Reading a minibinder interface on a SocA-like Panacea domain

A tyrosine on a loop of the target, close to a tryptophan, is the landmark of this site. The target is an antitoxin SocA-like Panacea domain-containing protein, and the binder is an 80-residue minibinder that lays its third helix against that tyrosine. Nothing here was measured: every structure and every effect on binding is a prediction.

Target sequence: MAEFDSLQVVNWFRAKNVADMRSNIMVEPLTQMKVMKLMYYAQGIMLAAYDKKLFSDDIVAWKYGPVVKKVHETYKGFREIVSLDDDDEFPVSEDVLNDFDLVTKDQDALIVLETVMEEYGDKSAIELMNMTHNEAPWKNTEQSTVMSIDSIKEYFKENILA

Starting binder: PRVELTPEELRKLGEEEAERRGPSEENREIVKAAVEEILKQYEEELKKVPPGDKDMLKLESFEQVADVRRKLKEEQEAKQ

Backbone model:
């Protein structure tokens, strides 16, 4: 069963965010730090609910909470990772929309991602970071090392989905 | 083009957030004081971090400035 590339999942969040910004002036642009926290919660829910990974890339425990290195490197130097203007750095291009459609066709992934947006989408990047600092998967992982899939799955089963 | 993550841009974001608080001079001073404290912490942490960690420190500092506005709004709504 193929897991998505982490950048495809990011593109789902980016397309969702742009659509939300177009329908509600109060919605803020998605940021690099916030999307990585949302991805952590999405991976955890996917593991706990469906016993499979949403995306293939590892999650690492950094000082700033869970991080997906490929996402950080892709957007390095930029805080916001979306733009409403096609001439700006990170437009929601046709490729982004194709990734959104591909991810949306996976019914389990869609349920997880919509749940993440409902439960965590309105929290700030700082709030999400602070939450992860108080959760066992981040707390029990040595800094700069991979947060194990098993520890994430067990924590989410016992504490988030229980 | 994207705005570069610099101390000047962090201060500029803080000033924009202060203006969004409306006409209250008290709230404006609270936001300014919080931004100055965030800038002090940023400068102190910048001296300590390895060169490779500077981007995440900058991102966190920008997120903290953005979060100040959100916290003040939550406090105001809690009083209603």

Each mutant is made from the best design so far and compared with it.

The computed result for Glu63Trp/Arg70Lys is far weaker binding. In the starting binder, Glu63 on helix 3 hydrogen-bonds to target Thr31, forms a salt bridge with target Arg79 and rests against target Met33, Ala125 and Ile126, while binder Arg70 leans on target Ser124. The mutant has no reliably modelled pose. Trading a well-paired carboxylate for a bulky indole is the likely problem, though the two substitutions cannot be separated.

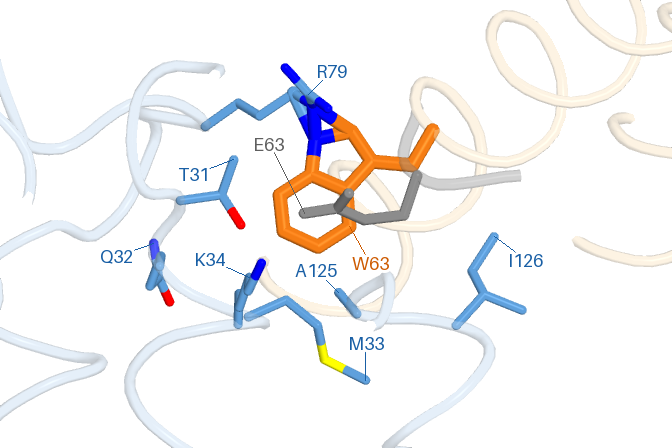
Glu63Trp near target Thr31, Met33 and Arg79, with the old side chain gray, the new one orange and target residues blue. These views use one predicted model apiece and draw its polar contacts as dashes; the discussion ignores those that don't recur across predictions.

If the binder takes on Asp53Gln, its engagement with the target will likely be greatly enhanced. Asp53, early in helix 3, only grazes target Tyr64. Glutamine lies against target Trp62 and hydrogen-bonds to the target's Ser144 and Lys63 backbone, presumably because its extra methylene brings a polar tip within reach. Binder Pro50, Leu57 and Leu59 also gain contacts with target Lys63, Tyr64 and Gln32, respectively. This substitution is carried forward.

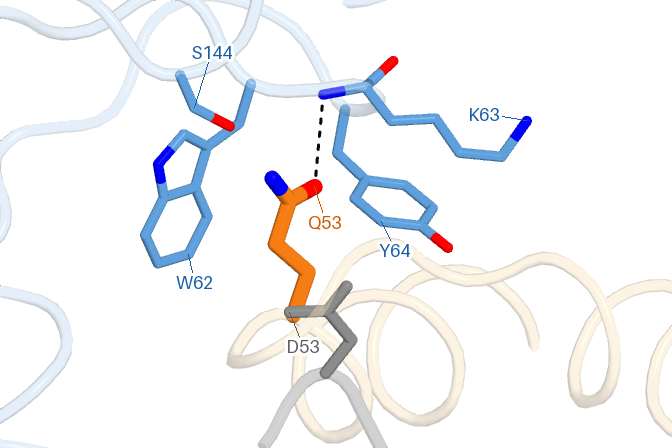
Asp53Gln with target Trp62, Lys63, Tyr64 and Ser144.

Val49Tyr probably impairs binding severely, and the prediction gives no dependable pose. Binder Val49 sits in the loop before helix 3 and hardly meets target Tyr64, so lost contacts explain little. There may simply be no room for a large ring.

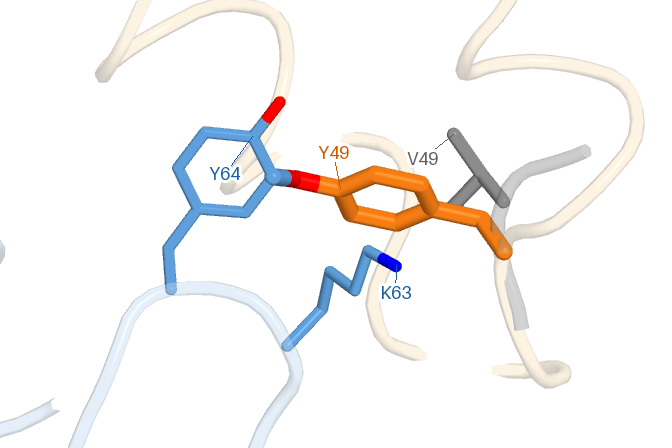
Val49Tyr beside target Lys63 and Tyr64.

Gln64Gly, compared with the best design so far, is predicted to reduce affinity sharply. Binder Gln64 rests on target Ile126, and the mutant cannot be placed with confidence. Glycine removes that side chain and tends to loosen helices, so both packing and helix 3 itself may suffer.

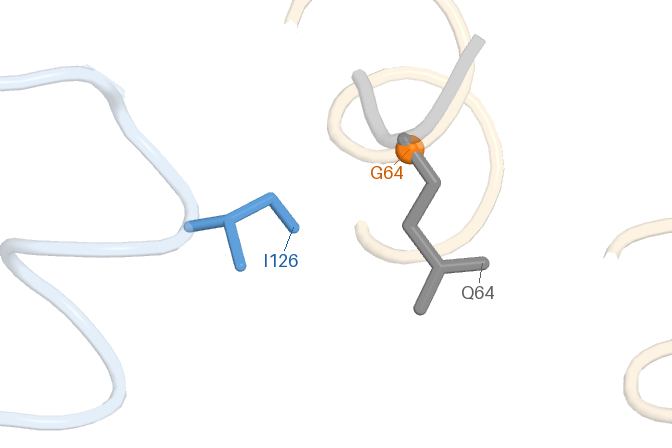
Gln64Gly, laid onto the earlier design's pose, with target Ile126.

With Pro1His included, the binder is expected to track the best design so far closely. Proline at the binder's N-terminus brushes target Asp88, and histidine brushes target Phe78 instead. Binder Arg2 gains a hydrogen bond to the backbone of target Lys76, to no evident benefit, so Pro1 stays.

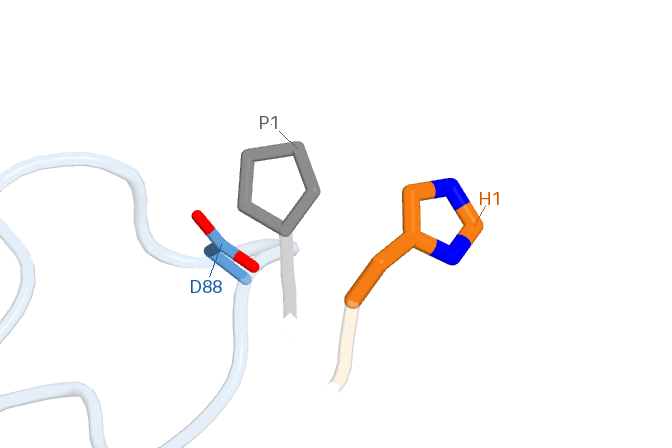
Pro1His near target Asp88.

Glu60Met, within the binding helix, has a neutral predicted influence on binding. Binder Glu60 lies against target Met33 and Tyr64; methionine keeps both and adds target Ile126. The charge seems dispensable here, yet a greasier chain earns nothing, and it is not kept.

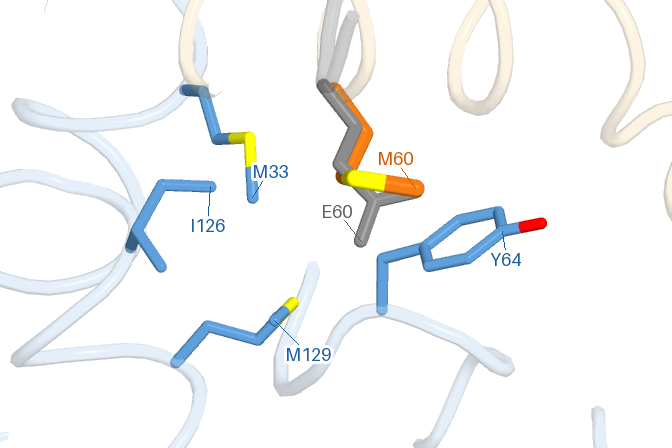
Glu60Met among target Met33, Tyr64, Ile126 and Met129.

For Gln53Glu, the computed binding is weaker. Glutamate still touches target Trp62 and hydrogen-bonds to target Ser144, but the bond to the target's Lys63 backbone disappears. Binder Pro50 and Leu59 also lose target Lys63 and Gln32, respectively. The two side chains are nearly the same size, so the amide, which can donate as well as accept hydrogen bonds, may hold this loop more dependably. Gln53 stays.

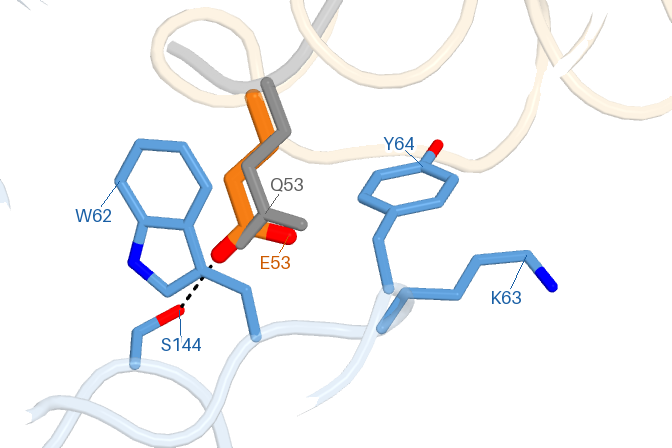
Gln53Glu with target Trp62, Lys63 and Ser144.

If the binder takes on Met56Asp, its engagement is predicted to be badly impaired. Met56 on helix 3 nestles among target Met36, Trp62, Tyr64 and His72, and with aspartate no credible complex emerges. A flexible nonpolar chain suits these rings and the methionine, whereas a short carboxylate would probably underfill the space and pay heavily for shedding water.

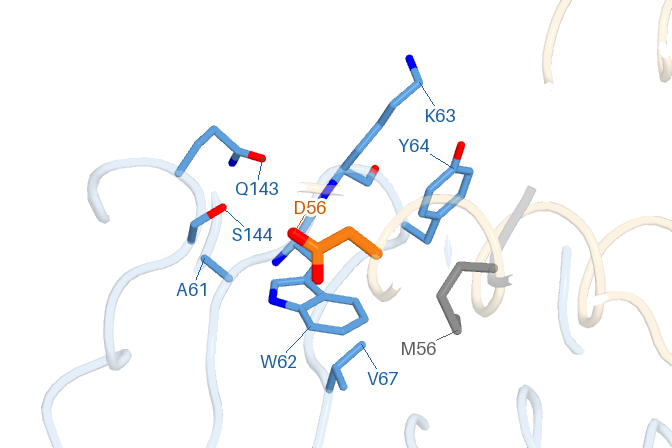
Met56Asp, laid onto the earlier design's pose, with target Trp62, Tyr64 and Val67.

Leu59Phe/Glu63Phe probably impairs binding greatly, with no trustworthy pose computed. On helix 3, binder Leu59 normally touches target Gln32 and Arg79, while Glu63 pairs with that same arginine and with target Thr31. Phenylalanine can supply neither the salt bridge nor the hydrogen bond, and two new rings may crowd the site. Either substitution could be responsible.

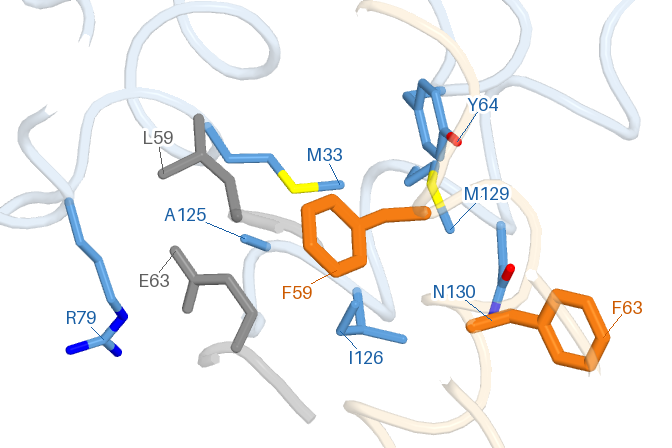
Leu59Phe/Glu63Phe, laid onto the earlier design's pose, with target Met33, Tyr64, Arg79 and Ile126.

Gly52Glu/Glu60His, compared with the best design so far, is predicted to enhance affinity. Binder Gly52, at the start of helix 3, scarcely reaches target Trp62, whereas glutamate lies against that ring and forms a salt bridge with target Lys69. Binder His60 keeps target Met33 and Tyr64 and adds target Met129. Binder Met56 also gains target Met33, although binder Pro50 loses target Lys63. The new charge pair and the fuller packing are both plausible contributors, and the substitutions go forward together.

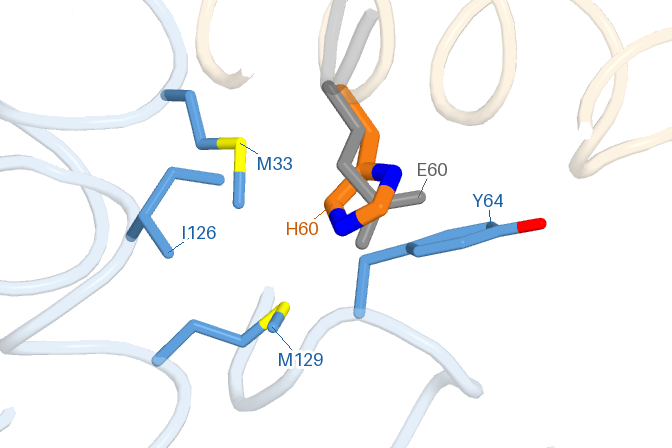
Glu60His among target Met33, Tyr64, Ile126 and Met129.

With Arg2Ser in place, the binder should stay level with the best design so far in predicted binding. Arg2, in the binder's N-terminal loop, rests on target Phe78. Serine finds no lasting partner, and binder Leu5 slips off target Gly77. These contacts appear to be worth little, and the substitution is not adopted.

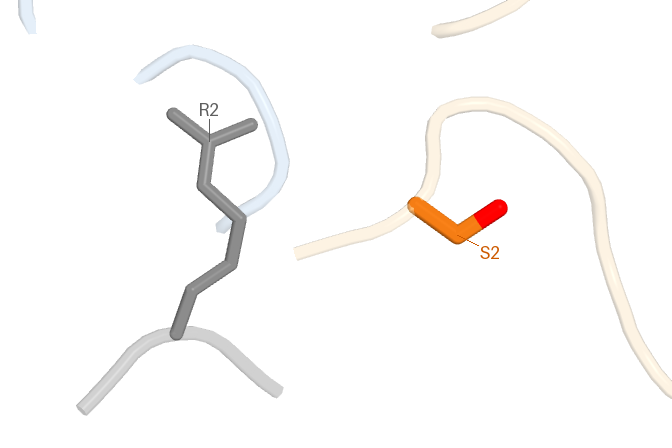
Arg2Ser, with the old binder laid onto the new pose and no target residue close enough to draw.

Leu5Asn, in the same binder loop, is modelled as neutral for binding. Leucine's contact with target Gly77 goes and asparagine makes no persistent replacement, while binder His60 picks up target Ile126. The loop again looks peripheral, and Leu5 stays.

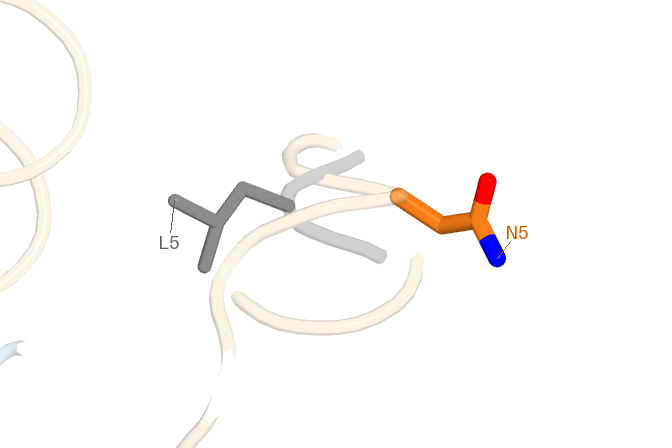
Leu5Asn, with the old binder laid onto the new pose and no target residue in drawing range.

The computed result for Pro23Leu is tighter binding. Neither residue at this binder loop position keeps contact with the target, but nearby Arg21 on binder helix 1 gains a salt bridge with target Glu28. Removing proline's backbone constraint may let the arginine reach its partner, although the contacts alone cannot establish that. Leu23 is carried forward.

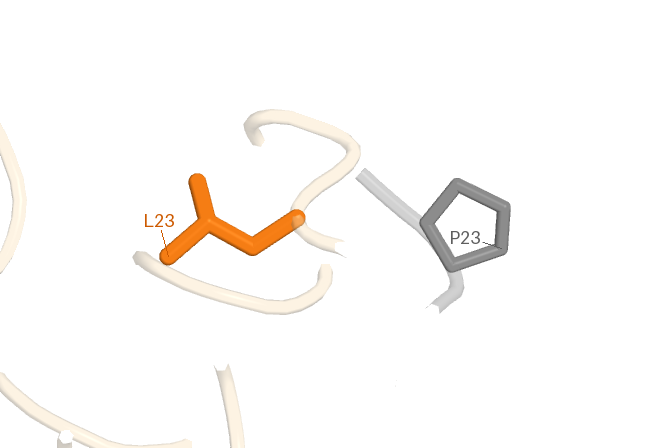
Pro23Leu, with the old binder laid onto the new pose and no target residue near enough to show.

If the binder takes on Leu57Phe/Glu63Arg, its engagement is expected to be much poorer. Binder Leu57 on helix 3 sits against target Tyr64, Glu63 pairs with target Arg79, and the mutant has no convincing placement. Putting one arginine opposite another suggests repulsion, but the larger ring at binder position 57 could also interfere.

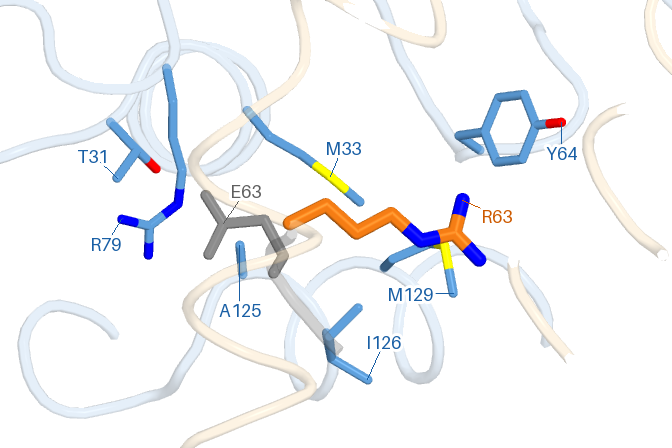
Glu63Arg, laid onto the earlier design's pose, with target Thr31, Met33, Arg79 and Ile126.

Gln53Glu/Asp55Glu probably makes no real difference to modelled binding. This time binder Glu53 keeps all of glutamine's contacts, including the bond to the target's Lys63 backbone, and adds a hydrogen bond to target Gln143. On helix 3, binder Asp55 has a salt bridge with target Lys76. Glu55 gives that up but still touches the lysine, reaches target His72 and hydrogen-bonds to the target's Gly77 backbone. The cost of Glu53 thus seems to depend on context, whether from Glu55 or from the substitutions adopted in between. Neither change is kept.

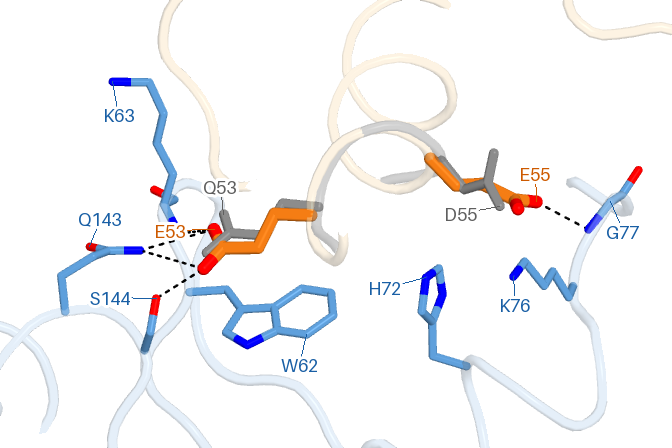
Gln53Glu/Asp55Glu with target Trp62, Lys63, His72, Lys76, Gln143 and Ser144.

Gln53Tyr, compared with the best design so far, is predicted to reduce affinity drastically. Binder Gln53 fits against target Trp62 while bonding to the target's Lys63 backbone and Ser144, and with tyrosine the pose becomes uncertain. A rigid ring is probably too large for a spot that suits a medium-length polar chain.

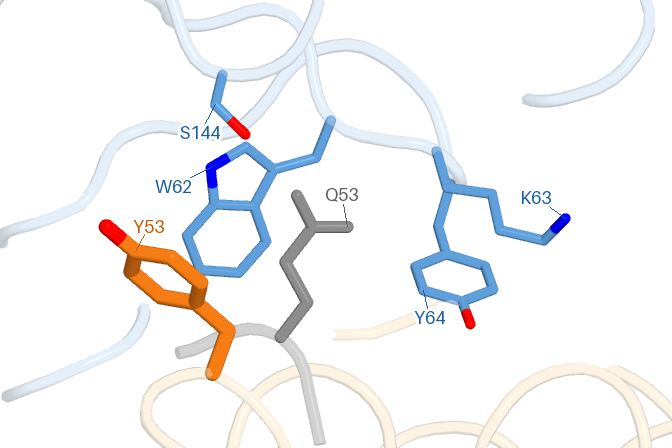
Gln53Tyr, laid onto the earlier design's pose, with target Trp62, Lys63, Tyr64 and Ser144.

As long as Glu63Arg/Asp67Glu is included, the binder is predicted to fall far short of the best design so far. Binder Arg63 pairs with target Glu28 and still touches target Ile126, but the links to target Thr31 and Arg79 are gone. Further along helix 3, binder Asp67 hydrogen-bonds to target Ser124 and rests on Ile126, whereas the longer glutamate only skims them. Binder Arg21 and Asp55 lose their salt bridges, and binder Met56 loses target Met36. One new charge pair apparently cannot repay such widespread losses.

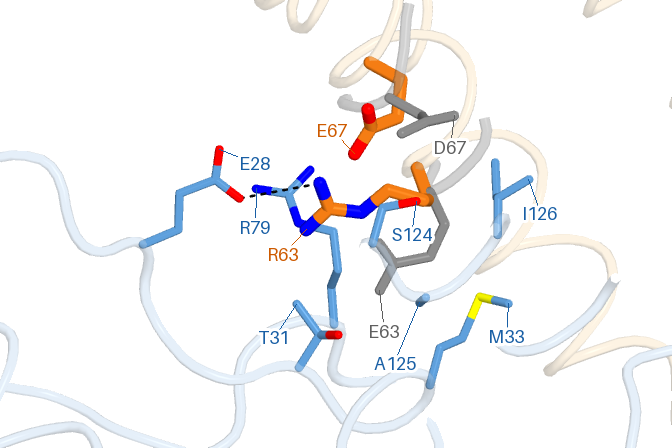
Glu63Arg/Asp67Glu with target Glu28, Thr31, Arg79, Ser124 and Ile126.

The best design overall carries Pro23Leu/Gly52Glu/Asp53Gln/Glu60His. It is predicted to bind far better than the start, and its interface is modelled with confidence.

Final binder: PRVELTPEELRKLGEEEAERRGLSEENREIVKAAVEEILKQYEEELKKVPPEQKDMLKLHSFEQVADVRRKLKEEQEAKQ

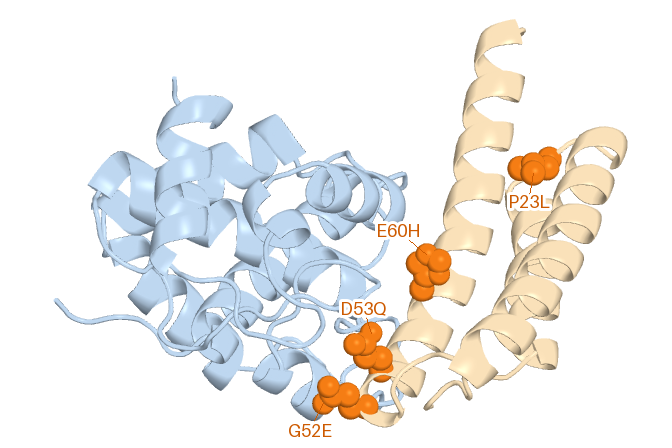
The whole final complex, with the target pale blue, the binder pale orange and the side chains of Pro23Leu/Gly52Glu/Asp53Gln/Glu60His as orange spheres.

If you are designing against this site, the predictions favor a helix with a nonpolar center and closely fitted polar residues on either side. Binder position 56 wants a flexible hydrophobe such as methionine against target Trp62, Tyr64 and the neighboring methionines, with leucines at 57 and 59 nearby. Binder position 53 does best with glutamine, which reaches the target's Lys63 backbone and Ser144. Keep binder Gln64 against target Ile126, and binder Glu63 facing target Thr31 and Arg79. Every mutant lacking that glutamate fares far worse, though each also carries a second substitution.

Around this core, the predictions favor binder Glu52 and His60 as a pair, meeting target Lys69 and Met129 respectively, and leucine over proline at binder position 23. The binder's N-terminal loop seems to matter little. What they argue against is aspartate at binder position 56, glycine at 64, tyrosine at 49 or 53 and, with less certainty, an aromatic or positive side chain at 63.